# Reading the interface between a minibinder and MobB

The binder covers a mixed surface on molybdopterin-guanine dinucleotide biosynthesis protein MobB, from the TACK group. Helices on one side present charged and hydrophobic side chains, strands on the other present aromatic rings, and loops between them expose backbone groups. The binder, an 89-residue minibinder, meets this patch mainly with its third and fourth helices.

Target sequence: MKAKVDKRLDELSSLVDCLKGSSDEIGAIAIFIGVVRGVSDGERVLRLEFEAHEALAPKVLNRIVEEVKKKYGLIDVIAEHRVGDVPVGGDVMYVLVASKHRKEAFEALAELVDRIKHETPIWKKEVTEKGARYV

Starting binder sequence: MSALERFIAEIRRRGENATEEERKALIEQAIERVERVLEEMEESDDIEEVKETLRQLRKLFEKVNASNFSRKLFKKFALTLEFLAEEMQ

Predicted starting complex, target first:
Amino acid sequence: MKAKVDKRLDELSSLVDCLKGSSDEIGAIAIFIGVVRGVSDGERVLRLEFEAHEALAPKVLNRIVEEVKKKYGLIDVIAEHRVGDVPVGGDVMYVLVASKHRKEAFEALAELVDRIKHETPIWKKEVTEKGARYV
Amino acid sequence: MSALERFIAEIRRRGENATEEERKALIEQAIERVERVLEEMEESDDIEEVKETLRQLRKLFEKVNASNFSRKLFKKFALTLEFLAEEMQ
């Protein structure tokens, strides 16, 4: 399964190498890295806490991946999202899109990131010096 | 599309122009409807997994409902319930 929800992300360079090895027709790889920012709405962020339904979250993530892959005729997609506590500066997600040409890679990546953030049963709690809230 | 799926899709649509309190009530209604449908379904390992999923989702909703309940969070809950309803078919 190319969709993963787990406490740890795979090494990004390994994921890129995996994509490059999957087809000699790849002409573009586009990558999104979700990173924890240290400030949100004027408050100091200490960390993010991600909660996901163990069985459901990977299913929904995989469905999004497969739908967008088919829609744009992509060669391959890898999507990984962390759960648990992620400190400021830490990576929370990787989305990698491999395609023949760059245009569909860019368009598909934007749609993937938007849909993953809004549609997956992964909830983000922002922990600041003043307390915690779901965002 | 099942009657349950149609009901939840309508909940999602109604929430687009609803107040925050109305959105909370809509999600509560959606959860209750899924719970009732599950109670009427034959026992199986798959159905028990769905029941556990819904129980966990209700607990999360109660935590989020005690905090800020944004339009984004409403949409996420509604879409999650819609997906779960599809899995029940």

All structures and outcomes here come from computed predictions rather than measurements. Each mutant is built on and compared with the baseline, the best design up to that point, and mutations are always in the binder.

## The surface around target Trp123

Changing Lys76 to His and Phe83 to Trp makes predicted affinity far lower. In the baseline, binder Lys76 hydrogen-bonds to the backbone of target Lys117, Thr120 and Ile122, while binder Phe83, also on helix 4, lies against target Leu56, Lys59, Val60 and Arg63. The mutant cannot be placed reliably on the target, and either mutation could be responsible.

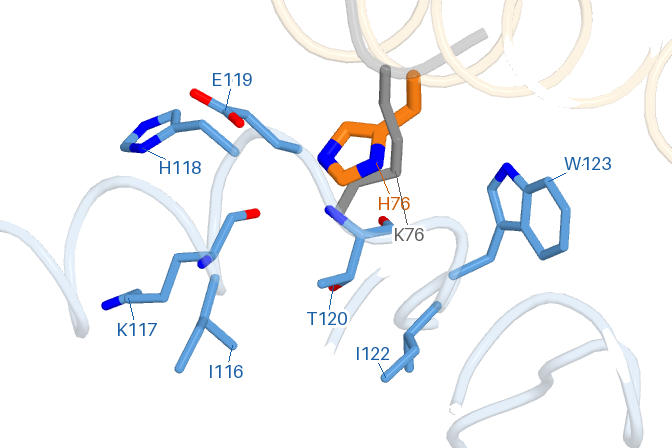
Lys76 to His, with the old side chain in gray, the new one in orange and target residues, including Lys117, Thr120 and Ile122, in blue. These views use one predicted model apiece and draw its polar contacts as dashes; the text counts only contacts that most of the models share.

With Glu40 to Asn and Leu60 to Arg, the design scores far below the baseline. Position 40 makes no lasting contact. On helix 3, leucine rests against target Trp123 and Tyr134; arginine keeps Trp123 and forms a salt bridge with target Glu51. Binder Lys63 loses its own bridge to that glutamate, so the new pairing may simply displace an existing one.

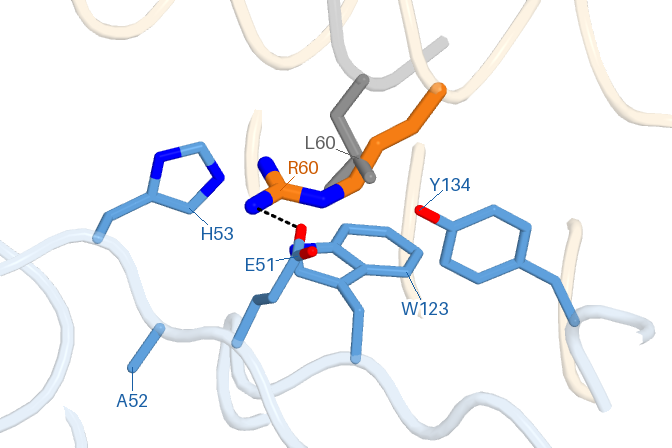
Leu60 to Arg beside target Glu51, Trp123 and Tyr134.

The mutant combining Lys76 to Gly and Thr80 to Ile is predicted to bind far worse. Glycine has no side chain to reach the target backbone, and isoleucine adds bulk where threonine meets target Pro121. No dependable binding arrangement emerges, so both explanations remain inferences.

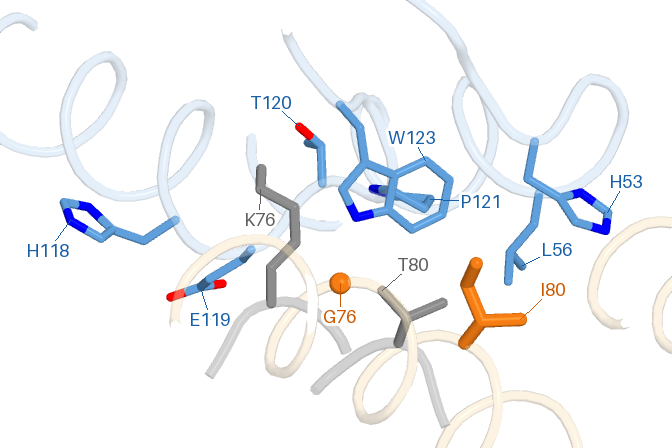
Lys76 to Gly and Thr80 to Ile near target Thr120, Pro121 and Trp123.

Pairing Leu60 to Arg with Ala78 to Val leaves the design far behind in the prediction. Binder Ala78 has no regular partner on the target, and the mutant's placement is uncertain. Arg60 is shared with the earlier pair, which casts suspicion on it without isolating it.

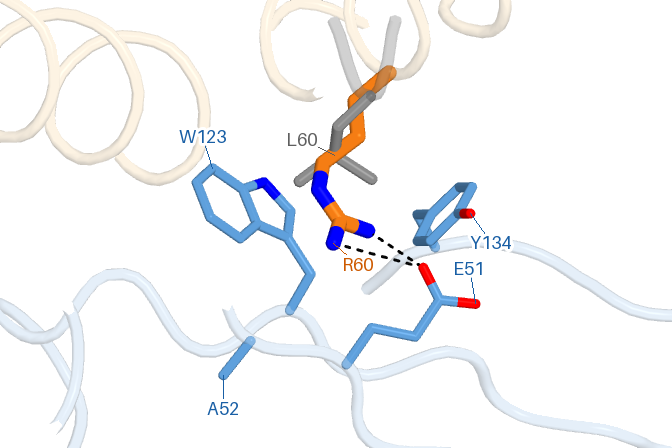
Leu60 to Arg with target Glu51, Ala52, Trp123 and Tyr134.

## Helix 3 at target His53 and Lys59

Mutating Thr53 to Glu makes predicted affinity far higher, and this mutant becomes the baseline. Threonine hydrogen-bonds to target His53 and touches target Leu56. Glutamate retains both partners, bonding to the histidine through backbone, and adds contact with target Ala55 and a salt bridge to target Lys59. Binder Glu49 also pairs with that lysine. A longer, acidic side chain probably suits this spot because it can lie along the surface and reach the positive charge.

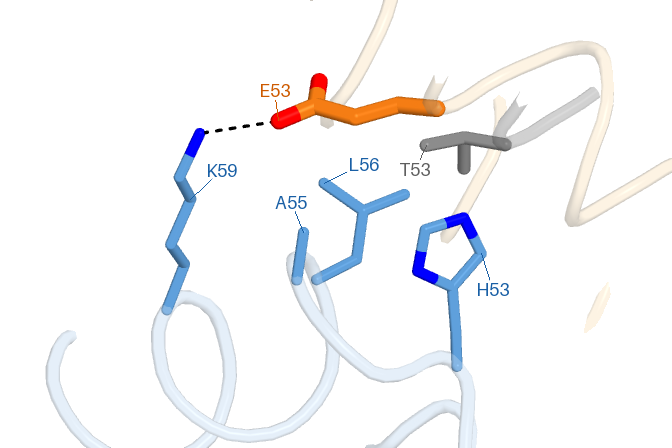
Thr53 to Glu among target His53, Ala55, Leu56 and Lys59.

Glu53 to Gly together with Lys75 to Asn scores below this baseline. Glycine preserves the backbone hydrogen bond to target His53 but gives up the side-chain packing and the bridge to target Lys59. Position 75 does not engage the target in either form, making the missing glutamate the likelier cause.

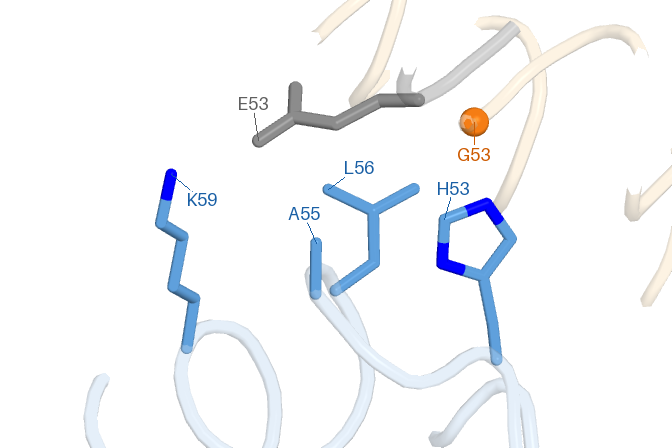
Glu53 to Gly facing target His53, Ala55, Leu56 and Lys59.

## Along helix 4

Lys75 to Glu alone leaves predicted affinity essentially unchanged. Unlike the lysine, the glutamate settles against target His118, and binder Gln56 gains a hydrogen bond to the backbone of target Glu54. Extra contacts in a model need not bring a net benefit, and the baseline keeps Lys75.

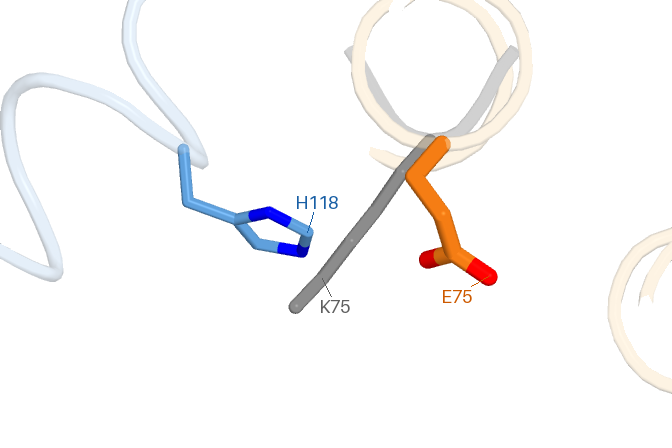
Lys75 to Glu next to target His118.

A mutant carrying Lys76 to Gln and Glu87 to Asp comes out about level in the prediction and is not kept. The baseline lysine bonds to the backbone of target Lys117 and Ile122, and glutamine to that of target Thr120 and Ile122. This suggests that reach and hydrogen-bond donation matter more here than charge. The shorter Asp87 loses a salt bridge to target Lys59, though the pair shows no net cost.

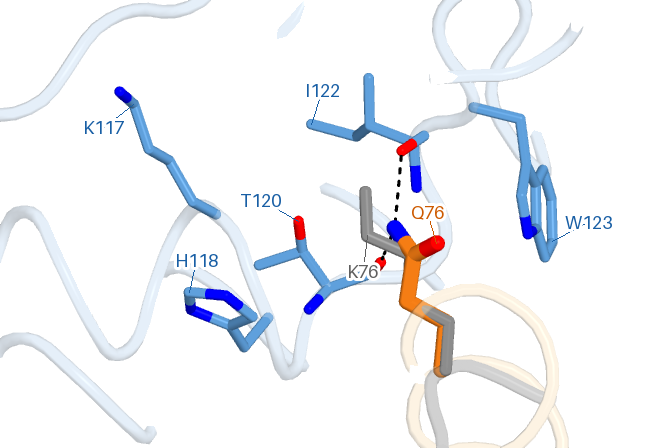
Lys76 to Gln with target Lys117, Thr120 and Ile122.

After Glu86 to Thr and Glu87 to Ala, the design is predicted to bind worse. The glutamates form salt bridges with target Arg63 and Lys59, respectively. Threonine only grazes the arginine, and alanine has no stable contact. Acidic residues appear useful opposite this basic patch, although their separate contributions are unresolved.

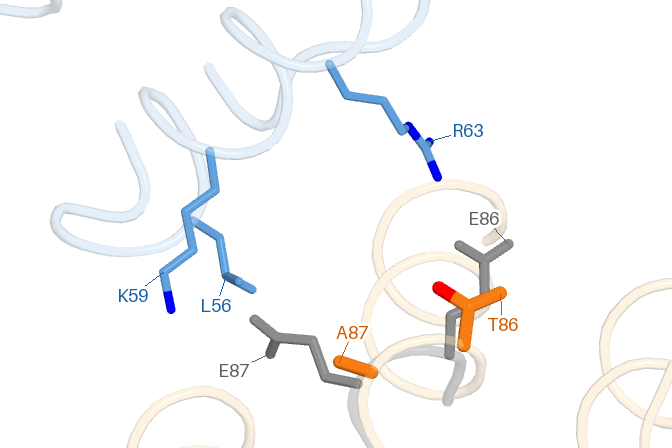
Glu86 to Thr and Glu87 to Ala opposite target Lys59 and Arg63.

Thr80 to Leu lowers predicted affinity. Leucine keeps threonine's contact with target Pro121 and also reaches target Trp123, but binder Glu53 loses target Ala55 and binder Leu73 loses target Tyr134. The larger side chain may disturb how both helices sit.

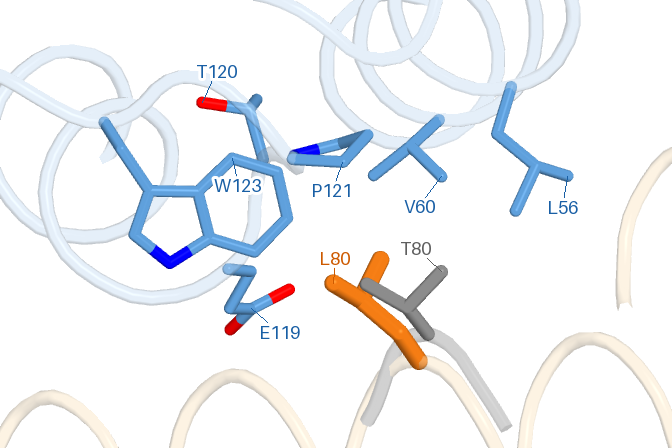
Thr80 to Leu near target Pro121 and Trp123.

With Leu73 to Ile and Lys75 to Phe, the mutant comes out ahead in the prediction, and both mutations enter the baseline. Isoleucine keeps leucine's contacts with target Trp123 and Tyr134 and adds target Val135, although binder Leu57 slips away from the tryptophan. Neither residue at position 75 holds a steady contact. A better hydrophobic fit at position 73 is plausible, but the pair shares the credit.

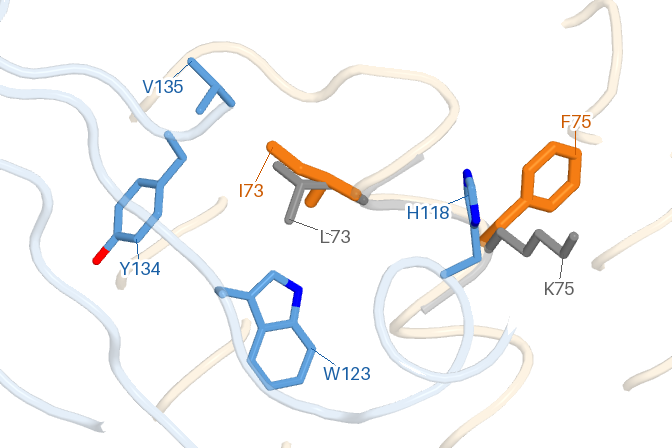
Leu73 to Ile and Lys75 to Phe with target His118, Trp123, Tyr134 and Val135.

## The target backbone from Lys117 to Ile122

Ser67 to Gln plus Lys76 to Tyr scores far below the new baseline. Binder Ser67, in a loop, touches target Tyr134 and bonds to its backbone. Binder Lys76 bonds to the backbone of target Lys117 and Ile122 while nestling among target His118, Thr120, Pro121 and Trp123. With both sites altered, the prediction finds no convincing complex.

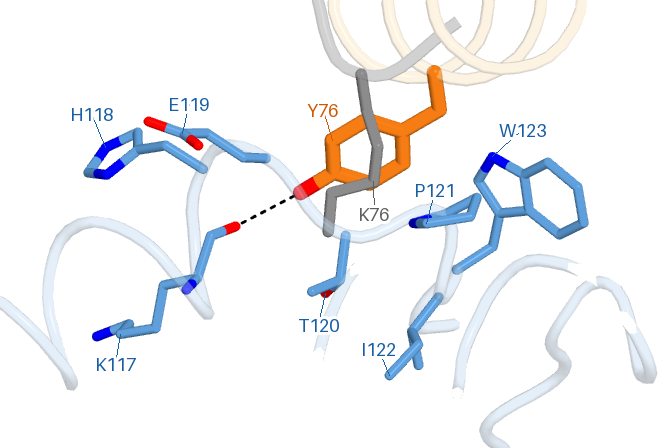
Lys76 to Tyr beside the target stretch from Lys117 to Trp123.

For Lys76 to Trp with Glu87 to Met, predicted affinity is far lower. Methionine cannot reproduce the glutamate's salt bridge to target Lys59, and a rigid indole seems unlikely to follow lysine's path to the backbone. The modelled placement is too uncertain to show new contacts.

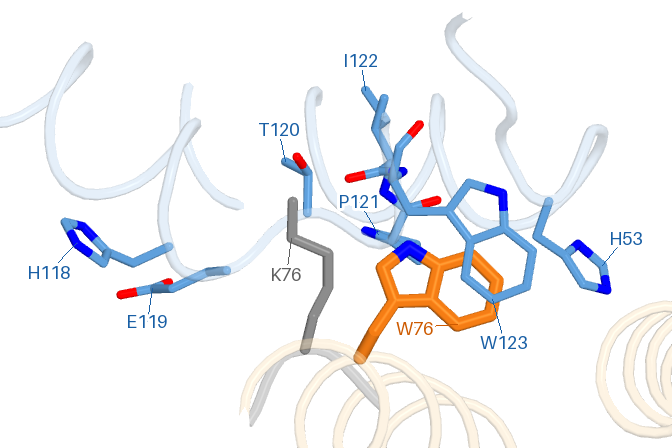
Lys76 to Trp near target His118, Thr120, Pro121 and Ile122.

Combining Lys76 to Tyr with Leu84 to Phe puts the mutant far behind in the prediction. Binder Leu84 ordinarily rests on target Leu56, so both mutations introduce rings at occupied parts of the interface. Crowding is a reasonable guess, but there is no trustworthy arrangement to inspect.

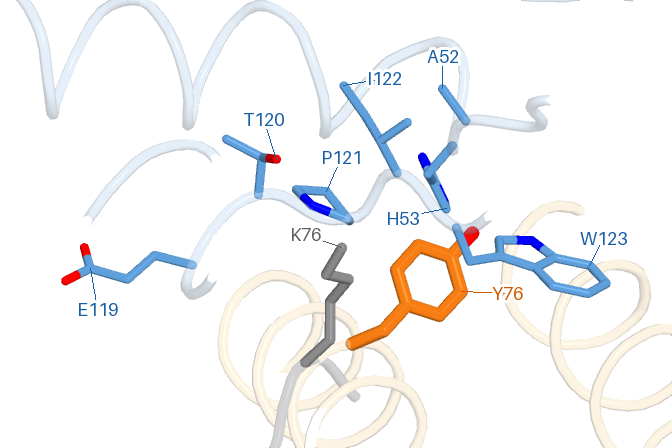
Lys76 to Tyr with target His53, Thr120, Pro121 and Trp123.

On its own, Lys76 to Trp is predicted to bind far worse. The binder again lacks a well-defined position, and here a single mutation is enough. Since glutamine is tolerated in an earlier mutant, loss of charge is an unlikely full explanation. The site seems to need a slender, flexible hydrogen-bond donor.

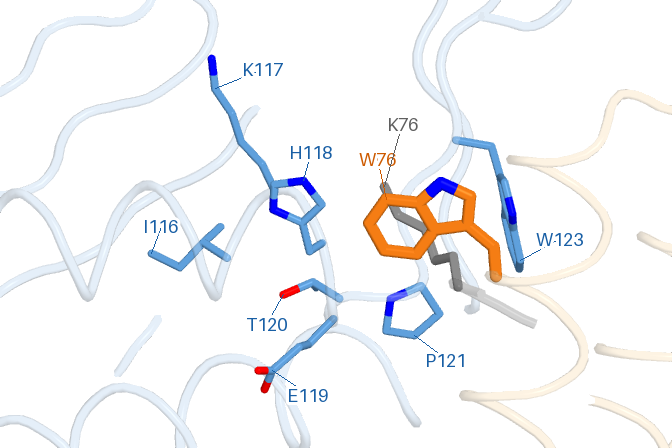
Lys76 to Trp among target Lys117, His118, Thr120 and Trp123.

## Helix 3 and its adjoining loop at the target strands

Leu60 to Gln with Asn65 to Pro scores above the baseline, and both are carried forward. Glutamine retains leucine's packing against target Glu51, His53 and Trp123, adding hydrogen bonds to target Glu51, Trp123 and the Ala52 backbone. Proline meets target Tyr134, where asparagine has no lasting contact. Binder Gln56 also gains bonds to target His53 and the Glu54 backbone, while binder Asn68 takes over from Ser67 in packing against the tyrosine. Better polar pairing, a stiffer loop or both could explain the gain.

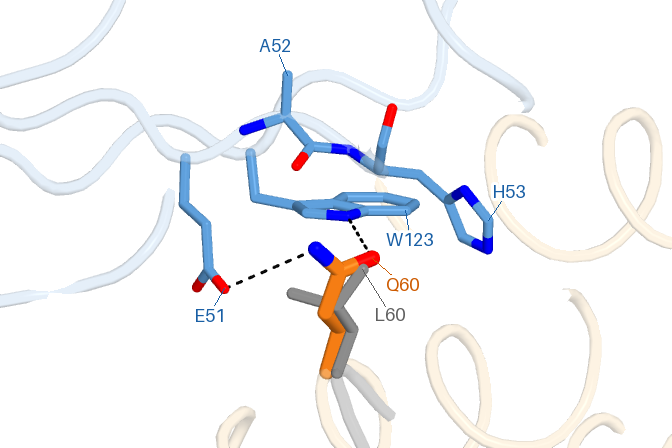
Leu60 to Gln facing target Glu51, Ala52, His53 and Trp123.

Changing Gln60 to Arg makes predicted affinity far lower. Arginine forms a salt bridge with target Glu51 and still bonds to the target Ala52 backbone, but loses the hydrogen bond to target Trp123 and the packing against target Glu51 and His53. Binder Gln56 also loses its new bonds. Arginine is probably too large to fit here without unsettling its neighbours, despite its complementary charge.

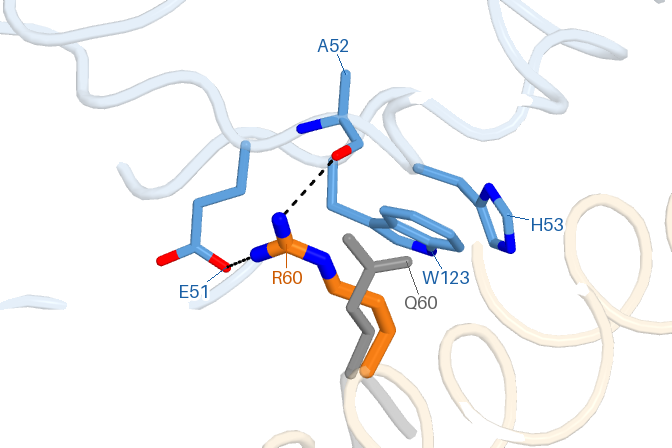
Gln60 to Arg facing target Glu51, Ala52, His53 and Trp123.

## The interface as a whole

The best design carries Thr53 to Glu, Leu60 to Gln, Asn65 to Pro, Leu73 to Ile and Lys75 to Phe. It is predicted to bind far better than the start, and its interface is modelled with confidence.

Final binder sequence: MSALERFIAEIRRRGENATEEERKALIEQAIERVERVLEEMEESDDIEEVKEELRQLRKQFEKVPASNFSRKIFFKFALTLEFLAEEMQ

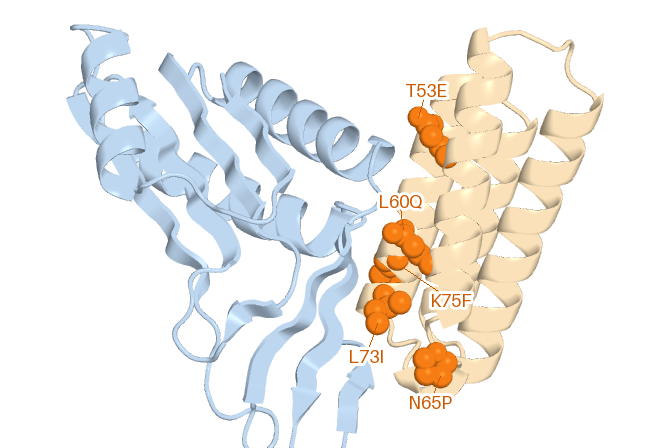
The final complex, with the target in pale blue, the binder in pale orange and side chains that differ from the start as orange spheres.

At the centre of this interface, the predictions favor slim side chains that can hydrogen-bond to the target backbone. Binder position 76 suits lysine, with glutamine apparently tolerated. Position 60 accepts leucine but does better as glutamine when accompanied by Pro65. Opposite target Lys59 and Arg63, they favor acidic residues: most clearly binder Glu53, with support from the Glu86 and Glu87 pair.

Nonpolar contacts complete the modelled fit. Binder Pro65 and Ile73 cover target Tyr134, though each is tested only alongside another mutation. Binder Phe77 meets target Trp123 and binder Phe83 lies along the target helix, but their individual importance is untested.

The predictions argue against arginine at position 60, aromatic rings at 76, enlarging Thr80 to leucine, and stripping away the acidic side chains that face the basic patch. They favor a new contact mainly when the surrounding ones largely survive it.